# A nanobody against a RelE/ParE family toxin

The surface covered by this nanobody was mostly helical, with a short stretch of strand and loop along one edge. It combined a tryptophan and several aliphatic side chains with arginines and lysines, and it belonged to a type II toxin-antitoxin system RelE/ParE family toxin from Collinsella tanakaei.

The target sequence: MSWKVRASAAFWATVRPFKMAYPEREYLAIIKTIREAITELEQYGCVRETGWSEHRLAESPFDDGNHFEFHIHDDDVLVVYFKRTSNRTIRMVGVYSHSTIPSN

The starting nanobody: QVQLVESGGGSVQAGGSLRLSCAASGYTSSIYSMGWFRQAPGKEREGVAALTTSGGTTYYADSVKGRFTVSLDNAKNTVYLQMNSLKPEDTALYYCAAAGSNYVSLDFPDFYEYWGQGTQVTVSA

Modelled complex:
Amino acid sequence: MSWKVRASAAFWATVRPFKMAYPEREYLAIIKTIREAITELEQYGCVRETGWSEHRLAESPFDDGNHFEFHIHDDDVLVVYFKRTSNRTIRMVGVYSHSTIPSN
Amino acid sequence: QVQLVESGGGSVQAGGSLRLSCAASGYTSSIYSMGWFRQAPGKEREGVAALTTSGGTTYYADSVKGRFTVSLDNAKNTVYLQMNSLKPEDTALYYCAAAGSNYVSLDFPDFYEYWGQGTQVTVSA
């Protein structure tokens, strides 16, 4: 049974800084990996092959038990999503580096 | 490799209609979403309408809802944009785009990996 994945303008705005932070080839590879990860999230509700170190986040502002993080590309590209199992929906939250990921 | 070729642009008076076509060729079995973007002089490229190639789910910018219809002919690998009730503010270069993902984004042009060269639409008052 598939999952409904949403990525709003706010999610994509977190991706834009990577265009300046990486050479064009790597930036395009990051985008390709995000496309593939969305496909896996739609199919499985979790990341299988497109990223690694997927885990539930436990620290503020992501401390509601429903936020997940995984790594892509060079291990310093972090993807955060929100998952609501009750209605099989996923909201893409943001893409960050270790230095930009929100923390409180 | 995928190539996208747009056609059907032109000049029309406000209130008129145009139908754009985008023919896809090459490795088209790898395409799962297609859409239309537009760019007016001095503005950034913006999403207009898009669809998934398998499910027929369609997405529209608020500015075109109720006036524009996106559709797909799978047998011809061609996506269409029917534009009705055209306004001068619809004047732009219209681009076809495609990606190897079922996800559709109107907010992030860089999401799409294949682009056509565009077809001009000019709407006069």
């Amino acid at each position: 049974m598939s999952w409904k994945v949403r990525a709003s303008a706010a999610f994509w705005a977190t991706v834009r800084p990577f265009k300046m932070a990486y050479p064009e080839r790597e930036y395009l590879a990051i985008i390709k990996t995000i496309r593939e990860a969305i496909t896996e999230l739609e199919q499985y509700g979790c990341v299988r092959e497109t990223g690694w170190s997927e885990h539930r986040l436990a620290e503020s502002p992501f401390d509601d038990g429903n936020h997940f993080e995984f790594h892509i590309h060079d291990d310093d590209v972090l993807v955060v999503y929100f998952k609501r199992t009750s209605n099989r929906t996923i909201r893409m939250v943001g893409v960050y580096s270790h230095s930009t990921i929100p923390s409180n | 490799q995928v190539q996208l070729v747009e056609s059907g642009g032109g000049s029309v008076q406000a209130g008129g209609s145009l139908r754009l076509s985008c023919a896809a060729s090459g490795y088209t079995s790898s395409i799962y979403s297609m859409g239309w973007f537009r760019q007016a002089p001095g503005k950034e490229r913006e999403g207009v309408a898009a669809l998934t190639t398998s499910g027929g789910t369609t997405y529209y910018a608020d500015s075109v809802k109720g006036r524009f219809t996106v559709s797909l002919d799978n047998a011809k690998n061609t996506v269409y944009l029917q534009m009705n009730s055209l306004k001068p503010e619809d004047t732009a270069l219209y681009y076809c785009a495609a990606a190897g993902s079922n996800y559709v984004s109107l907010d992030f042009p860089d999401f799409y990996e294949y682009w056509g060269q565009g077809t001009q639409v000019t709407v006069s008052a």

Every structure and every effect on binding described here was computed by a prediction model, not measured. Residues are numbered sequentially along each chain, rather than by an antibody scheme.

At the outset, the nanobody made its contacts through CDR3. Its F108 lay against the target's W12, V15, R16 and I31, and its S101, F111 and E113 gathered around the target's R35. Binder Y103, S105, D107 and D110 completed the interface. Each mutant was made from the working design, meaning the best one so far, and compared with it.

1. P109D, in CDR3, ranked about level with the starting design. The proline had no lasting contact with the toxin, and the aspartate only grazed the target's R16. Opposite charges came near each other without forming a salt bridge, and the mutation was not kept.

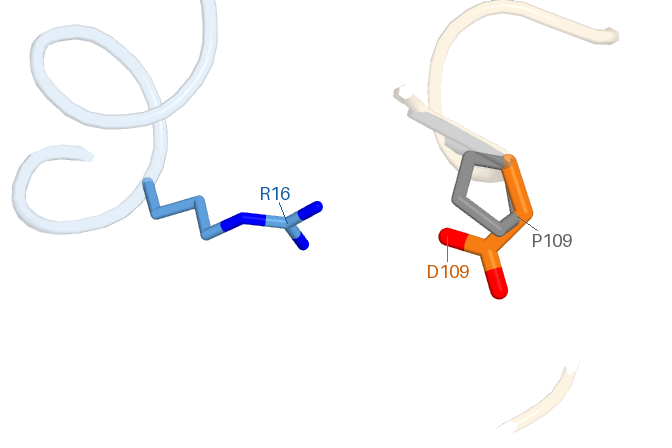
P109D beside target R16, with the old side chain in gray, the new one in orange and the target in blue. These views use one predicted model apiece and draw its polar contacts as dashes; the text goes by what most predictions agree on, which may be fewer bonds.

2. F108W came out behind in the prediction. The tryptophan covered the same target residues as the phenylalanine and added a hydrogen bond to target Y27, but the nanobody shifted. Binder Y103 left target A7 for A9 and W12, while binder D107 exchanged its contact with A9 for a salt bridge to R16. Accommodating the larger ring may have cost more than the new contacts returned.

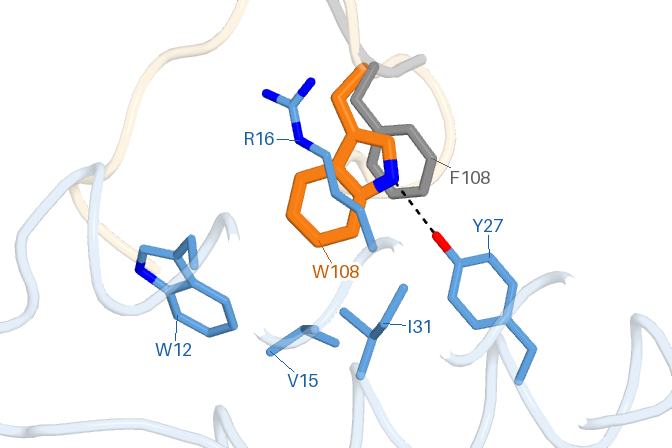
F108W among target W12, V15, R16, Y27 and I31, with the old binder laid onto the new pose.

3. With S105W, the design ranked far worse. The small CDR3 serine had made a hydrogen bond to the target's W12, and the mutant could not be placed reliably on the toxin. Tryptophan removed the hydroxyl and probably needed more room than this spot offered.

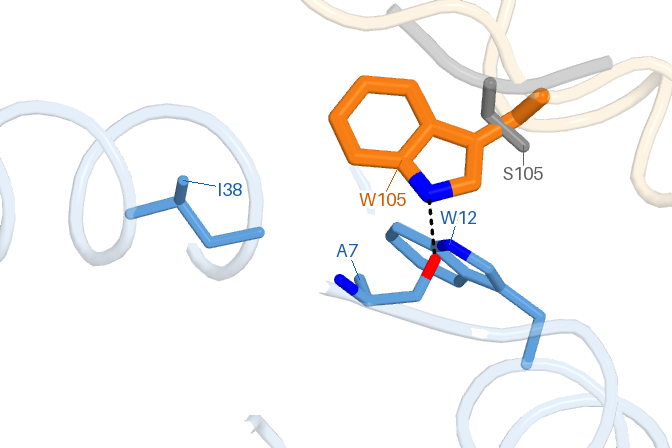
S105W with target A7, W12 and I38.

4. E113D came out ahead and became the working design. The CDR3 glutamate had both rested against the target's R35 and formed a salt bridge with it; aspartate, one methylene shorter, kept just the bridge. Elsewhere, binder Y103 lost its hold on target A7 and gained a hydrogen bond to E42. The shorter acid may have paired the charges with less flexibility, though the change at Y103 could also have mattered.

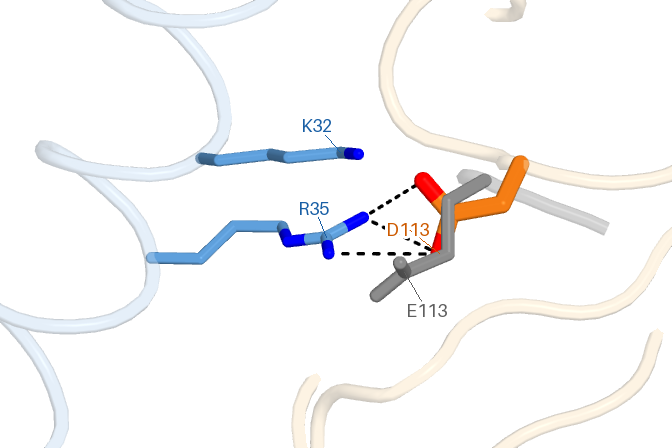
E113D with target K32 and R35.

5. Y103I fell far behind the working design. The tyrosine had lain against the target's V5, I38 and E42, with a hydrogen bond to E42. Isoleucine touched V5, R6, A7 and I38 but made no such bond, and binder S101 lost contact with target R35. Hydrophobic contact alone apparently could not replace the reach and polar tip of tyrosine.

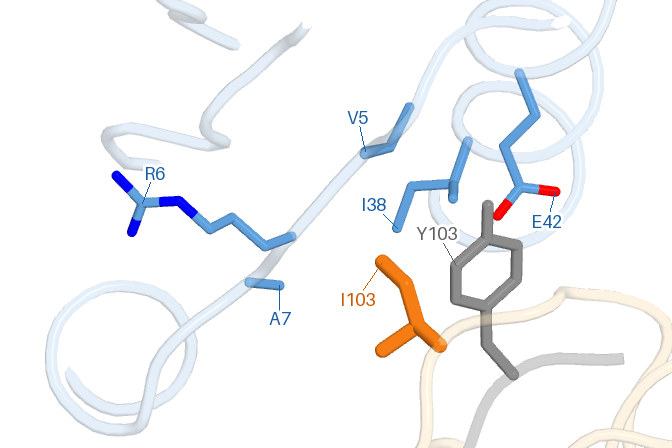
Y103I among target V5, R6, A7, I38 and E42.

6. S101P ranked much worse. Serine had sat against the target's R35, whereas the proline mutant had no dependable binding arrangement. Proline restricts the backbone and removes its amide hydrogen, either of which could have disturbed CDR3.

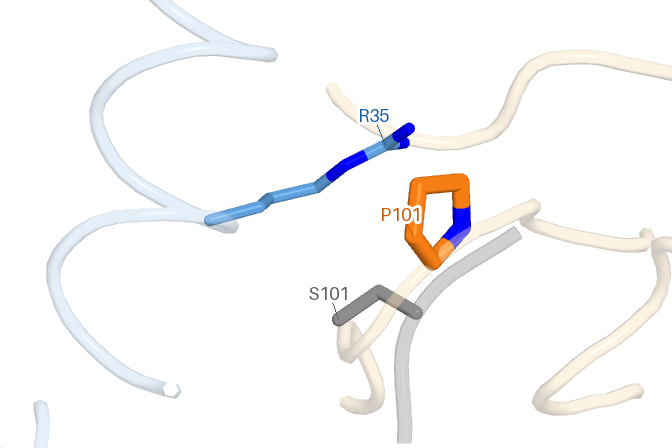
S101P near target R35, with the mutant laid onto the earlier design's pose.

7. S101N also came out far behind. Asparagine kept the position polar and the backbone free of a ring, yet the model could no longer settle where the nanobody sat. That suggested a need for serine's small size beside the target's R35.

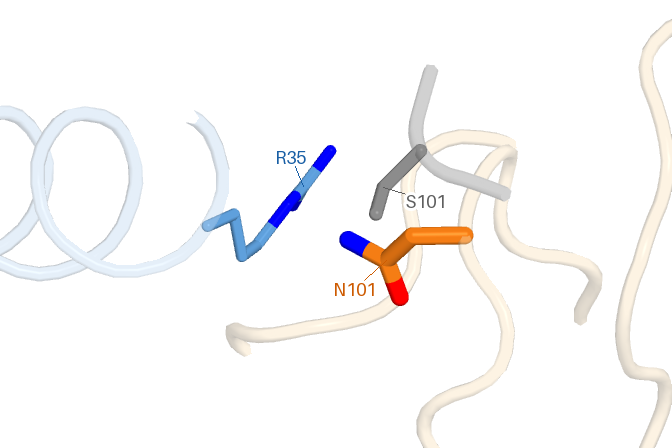
S101N beside target R35.

8. F111R dropped the design a long way in the ranking. This CDR3 phenylalanine had contacted the target's W12 and R35, and its backbone had hydrogen-bonded to R35. No trustworthy pose emerged with arginine, plausibly because it removed an aromatic ring and brought a positive charge next to another.

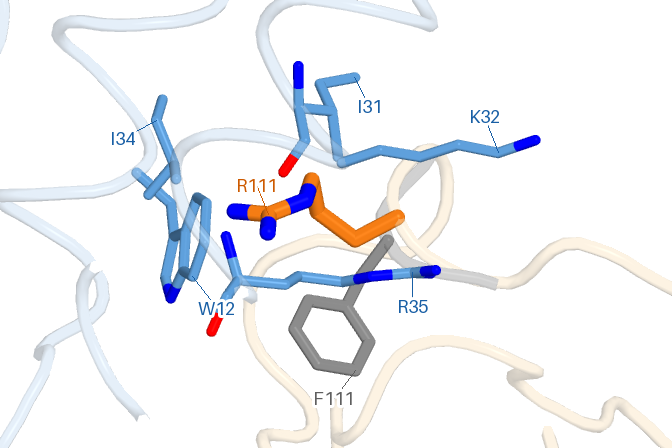
F111R with target W12, I31, K32, I34 and R35, the mutant overlaid on the earlier design's pose.

9. The S101E mutant ranked far worse. An acid might seem a natural partner for the target's R35, which the serine had touched, but the predicted complex became uncertain. As with proline and asparagine, a larger residue seemed not to fit, even with a complementary charge.

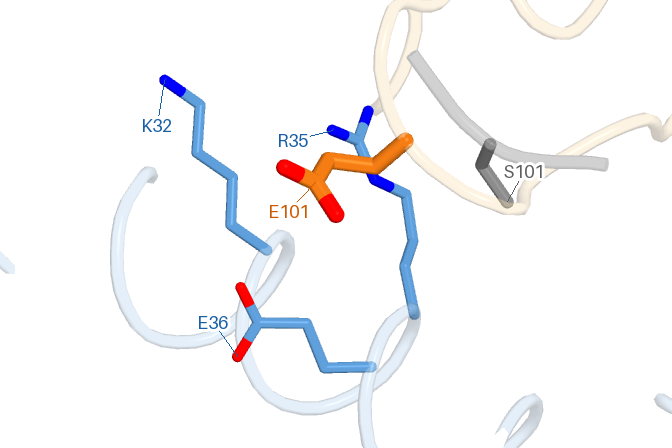
S101E with target K32, R35 and E36, the mutant overlaid on the earlier design's pose.

10. Y103F+F108Y came out far behind in the prediction. One mutation removed the hydroxyl available to bond with target E42, and the other added a hydroxyl at the largely nonpolar patch of target W12, V15, R16 and I31. Either could have been costly. Without a reliable pose or the single mutants, their effects could not be separated.

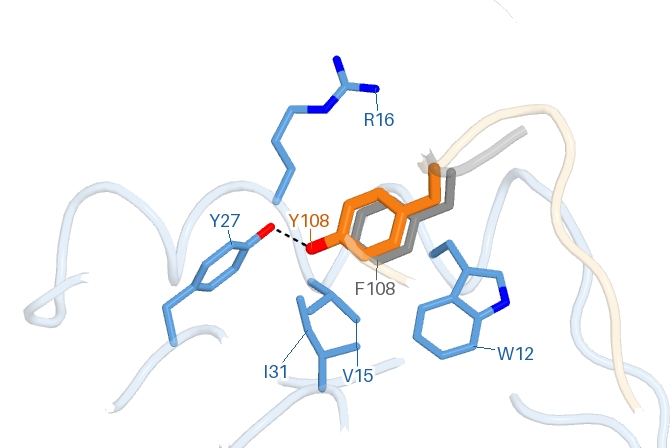
F108Y among target W12, V15, R16, Y27 and I31.

11. G100L, in CDR3, ranked much worse. Glycine and leucine each only brushed the target's R35, so the contacts did not explain the loss. Glycine may have allowed a loop shape that was harder to reach with a side chain present.

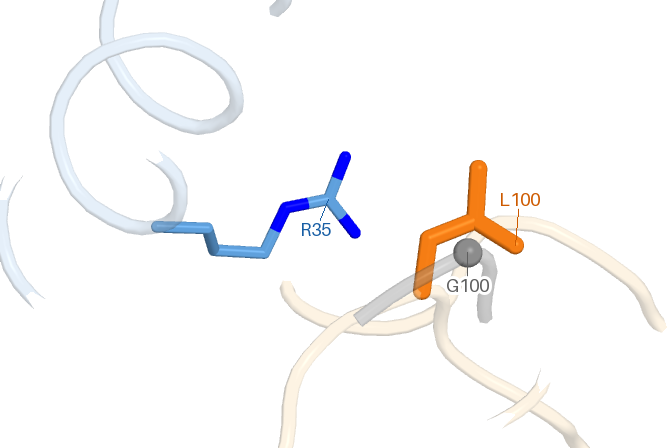
G100L near target R35.

12. With F111H, the design fell far behind. Histidine kept a flat ring where phenylalanine had met the target's W12 and R35, but the nanobody's placement became doubtful. Taken with the arginine result, this pointed to a need for a hydrophobic ring, which the smaller, more polar imidazole did not meet.

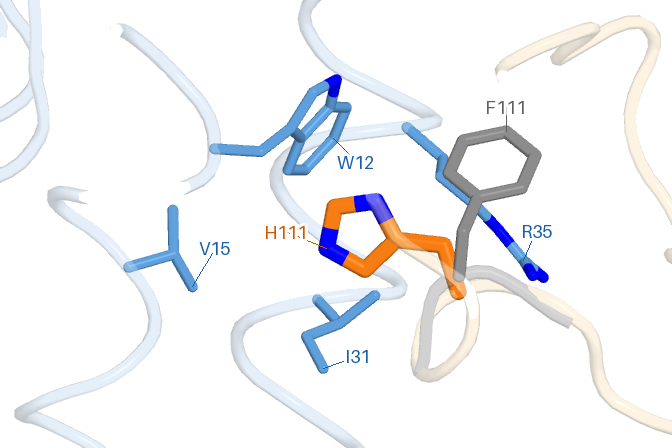
F111H with target W12, V15, I31 and R35, the mutant superposed on the earlier design's pose.

13. Y32K+P109D ranked better, and both mutations joined E113D in the working design. Binder position 32, in CDR1, had no persistent target contact before or after. D109 formed a salt bridge to target R16, where proline had had no steady partner. Binder Y103 returned to target A7 and gave up its hydrogen bond to E42, and the backbone of binder D107 lost a bond to R16. The new bridge was a plausible contributor, but P109D alone had made little difference in the starting design, so the gain could only be assigned to the pair.

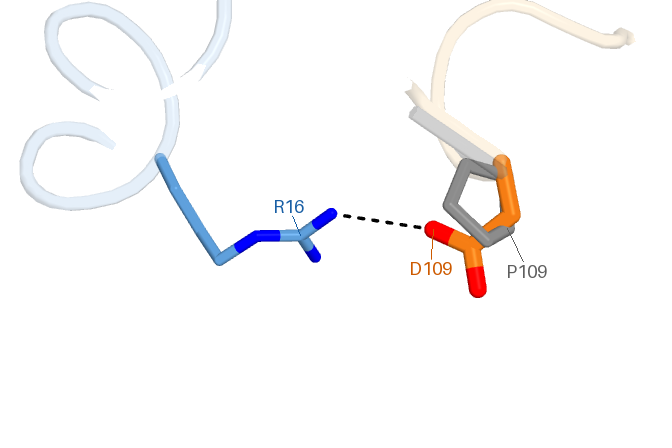
P109D beside target R16.

14. D110W came out far behind. In the working design, this CDR3 aspartate formed salt bridges with the target's R16 and K19, and it both touched and hydrogen-bonded to Y27. The mutant gave no credible pose, probably because a bulky neutral ring had replaced a compact acid suited to all three partners.

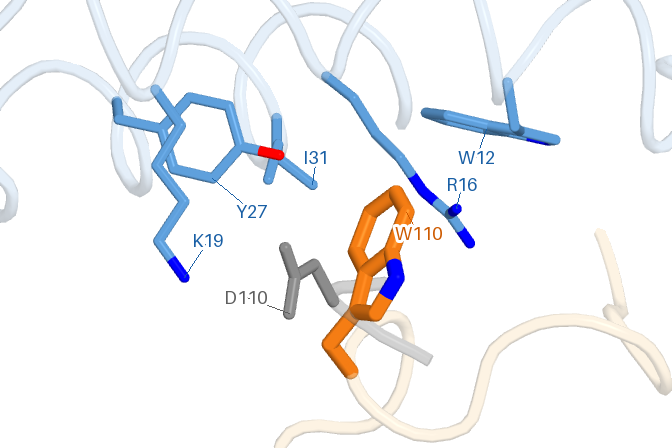
D110W among target W12, R16, K19, Y27 and I31.

15. D107M ranked far worse. The CDR3 aspartate had rested on the target's A9, and methionine kept that contact while also reaching S8. The contacts therefore offered no clear reason, although a short acid may have better suited the loop or the basic surface nearby.

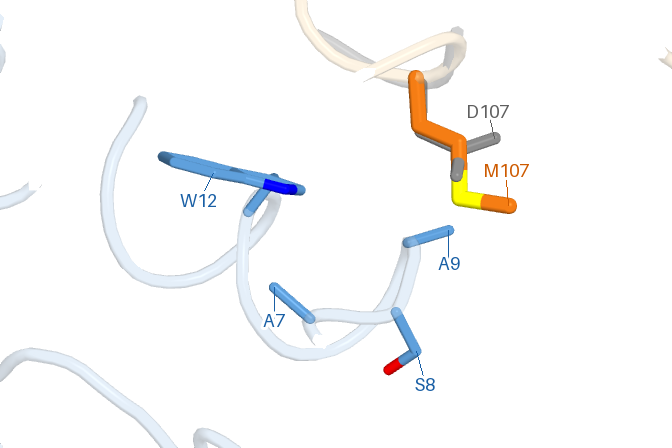
D107M with target A7, S8, A9 and W12.

16. The double mutant D107F+D113N landed far behind in the prediction. It put a large ring where aspartate had touched target A9, and it removed the charge that had paired with target R35. The model found no convincing placement. Losing two acids against a basic surface was a possible cause, but neither mutation was tested alone.

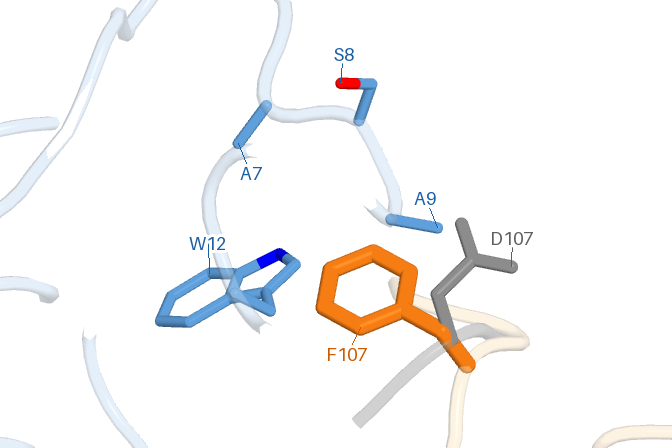
D107F with target A7, S8, A9 and W12, the mutant superposed on the earlier design's pose.

17. S105T came out ahead and was carried into the working design. By this stage the serine made only glancing contact with the target's W12, and threonine did the same, so no new contact accounted for the gain. Its branched side chain may have steadied the loop while, unlike tryptophan, staying small and keeping a hydroxyl.

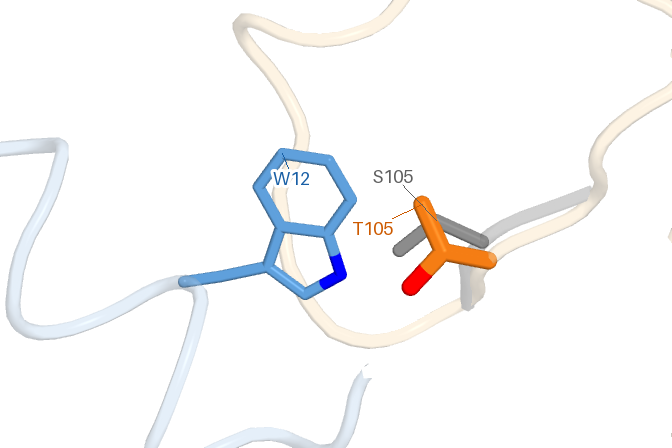
S105T beside target W12.

18. G100L, made this time in the updated working design, ranked worse, though by less than before. Both residues again barely reached the target's R35. A loss in two backgrounds supported the idea that glycine mattered to the loop's own shape.

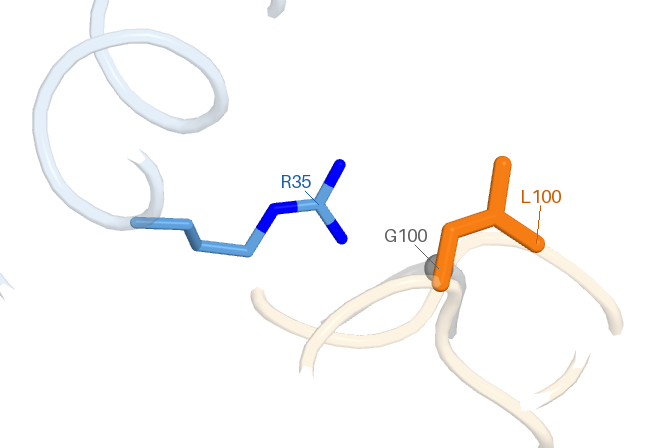
G100L beside target R35.

19. D107S+F108W ranked far worse. Binder D107 had been touching the target's A9 and hydrogen-bonding to its backbone, while F108 covered target W12, V15, R16 and I31. The mutant could not be positioned with any assurance. F108W had been unfavorable alone in the starting design and may have contributed again, but the serine's share remained unknown.

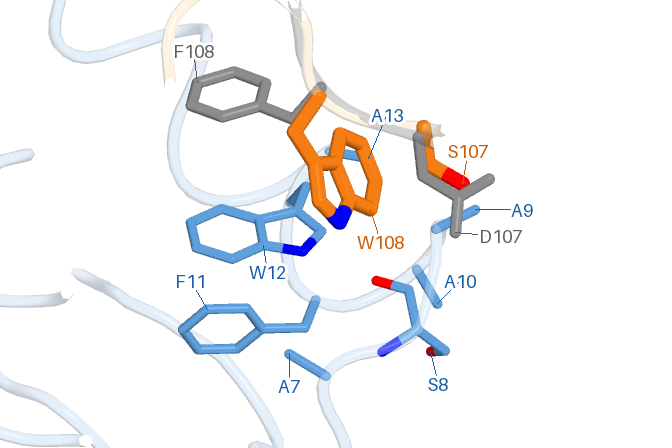
D107S+F108W with target A7, S8, A9, A10, F11, W12 and A13, the mutant laid onto the earlier design's pose.

The best design overall carried Y32K+S105T+P109D+E113D. It ranked far better than the starting nanobody, and its interface was predicted with confidence.

The final sequence: QVQLVESGGGSVQAGGSLRLSCAASGYTSSIKSMGWFRQAPGKEREGVAALTTSGGTTYYADSVKGRFTVSLDNAKNTVYLQMNSLKPEDTALYYCAAAGSNYVTLDFDDFYDYWGQGTQVTVSA

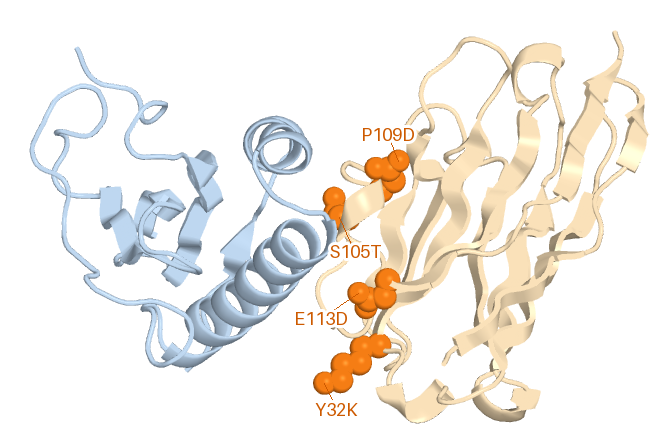
The whole final complex, with the target in pale blue, the binder in pale orange and the side chains that differ from the start as orange spheres.

Against this target, the predictions favored a CDR3 that combined well-fitted aromatic rings with short acids. They preferred phenylalanine at binder position 108, over the target's W12, V15, R16 and I31, and at 111, against W12 and R35. At 103 they preferred tyrosine, which could touch target I38 while hydrogen-bonding to the A7 backbone or to E42.

Aspartates suited the polar partners: binder D110 met target R16, K19 and Y27, D113 met R35, and D107 met the backbone of A9. Binder D109 added a bridge to R16, although it came out ahead only in a design that also had Y32K and E113D. Among these anchors, the predictions favored small binder residues, with glycine at 100, serine at 101 and threonine at 105.

The changes to avoid, on this evidence, were bulky side chains at those small positions, large hydrophobic residues in place of the acids at 107 and 110, an aliphatic residue at 103, a bigger ring at 108, and a polar or positive side chain at 111.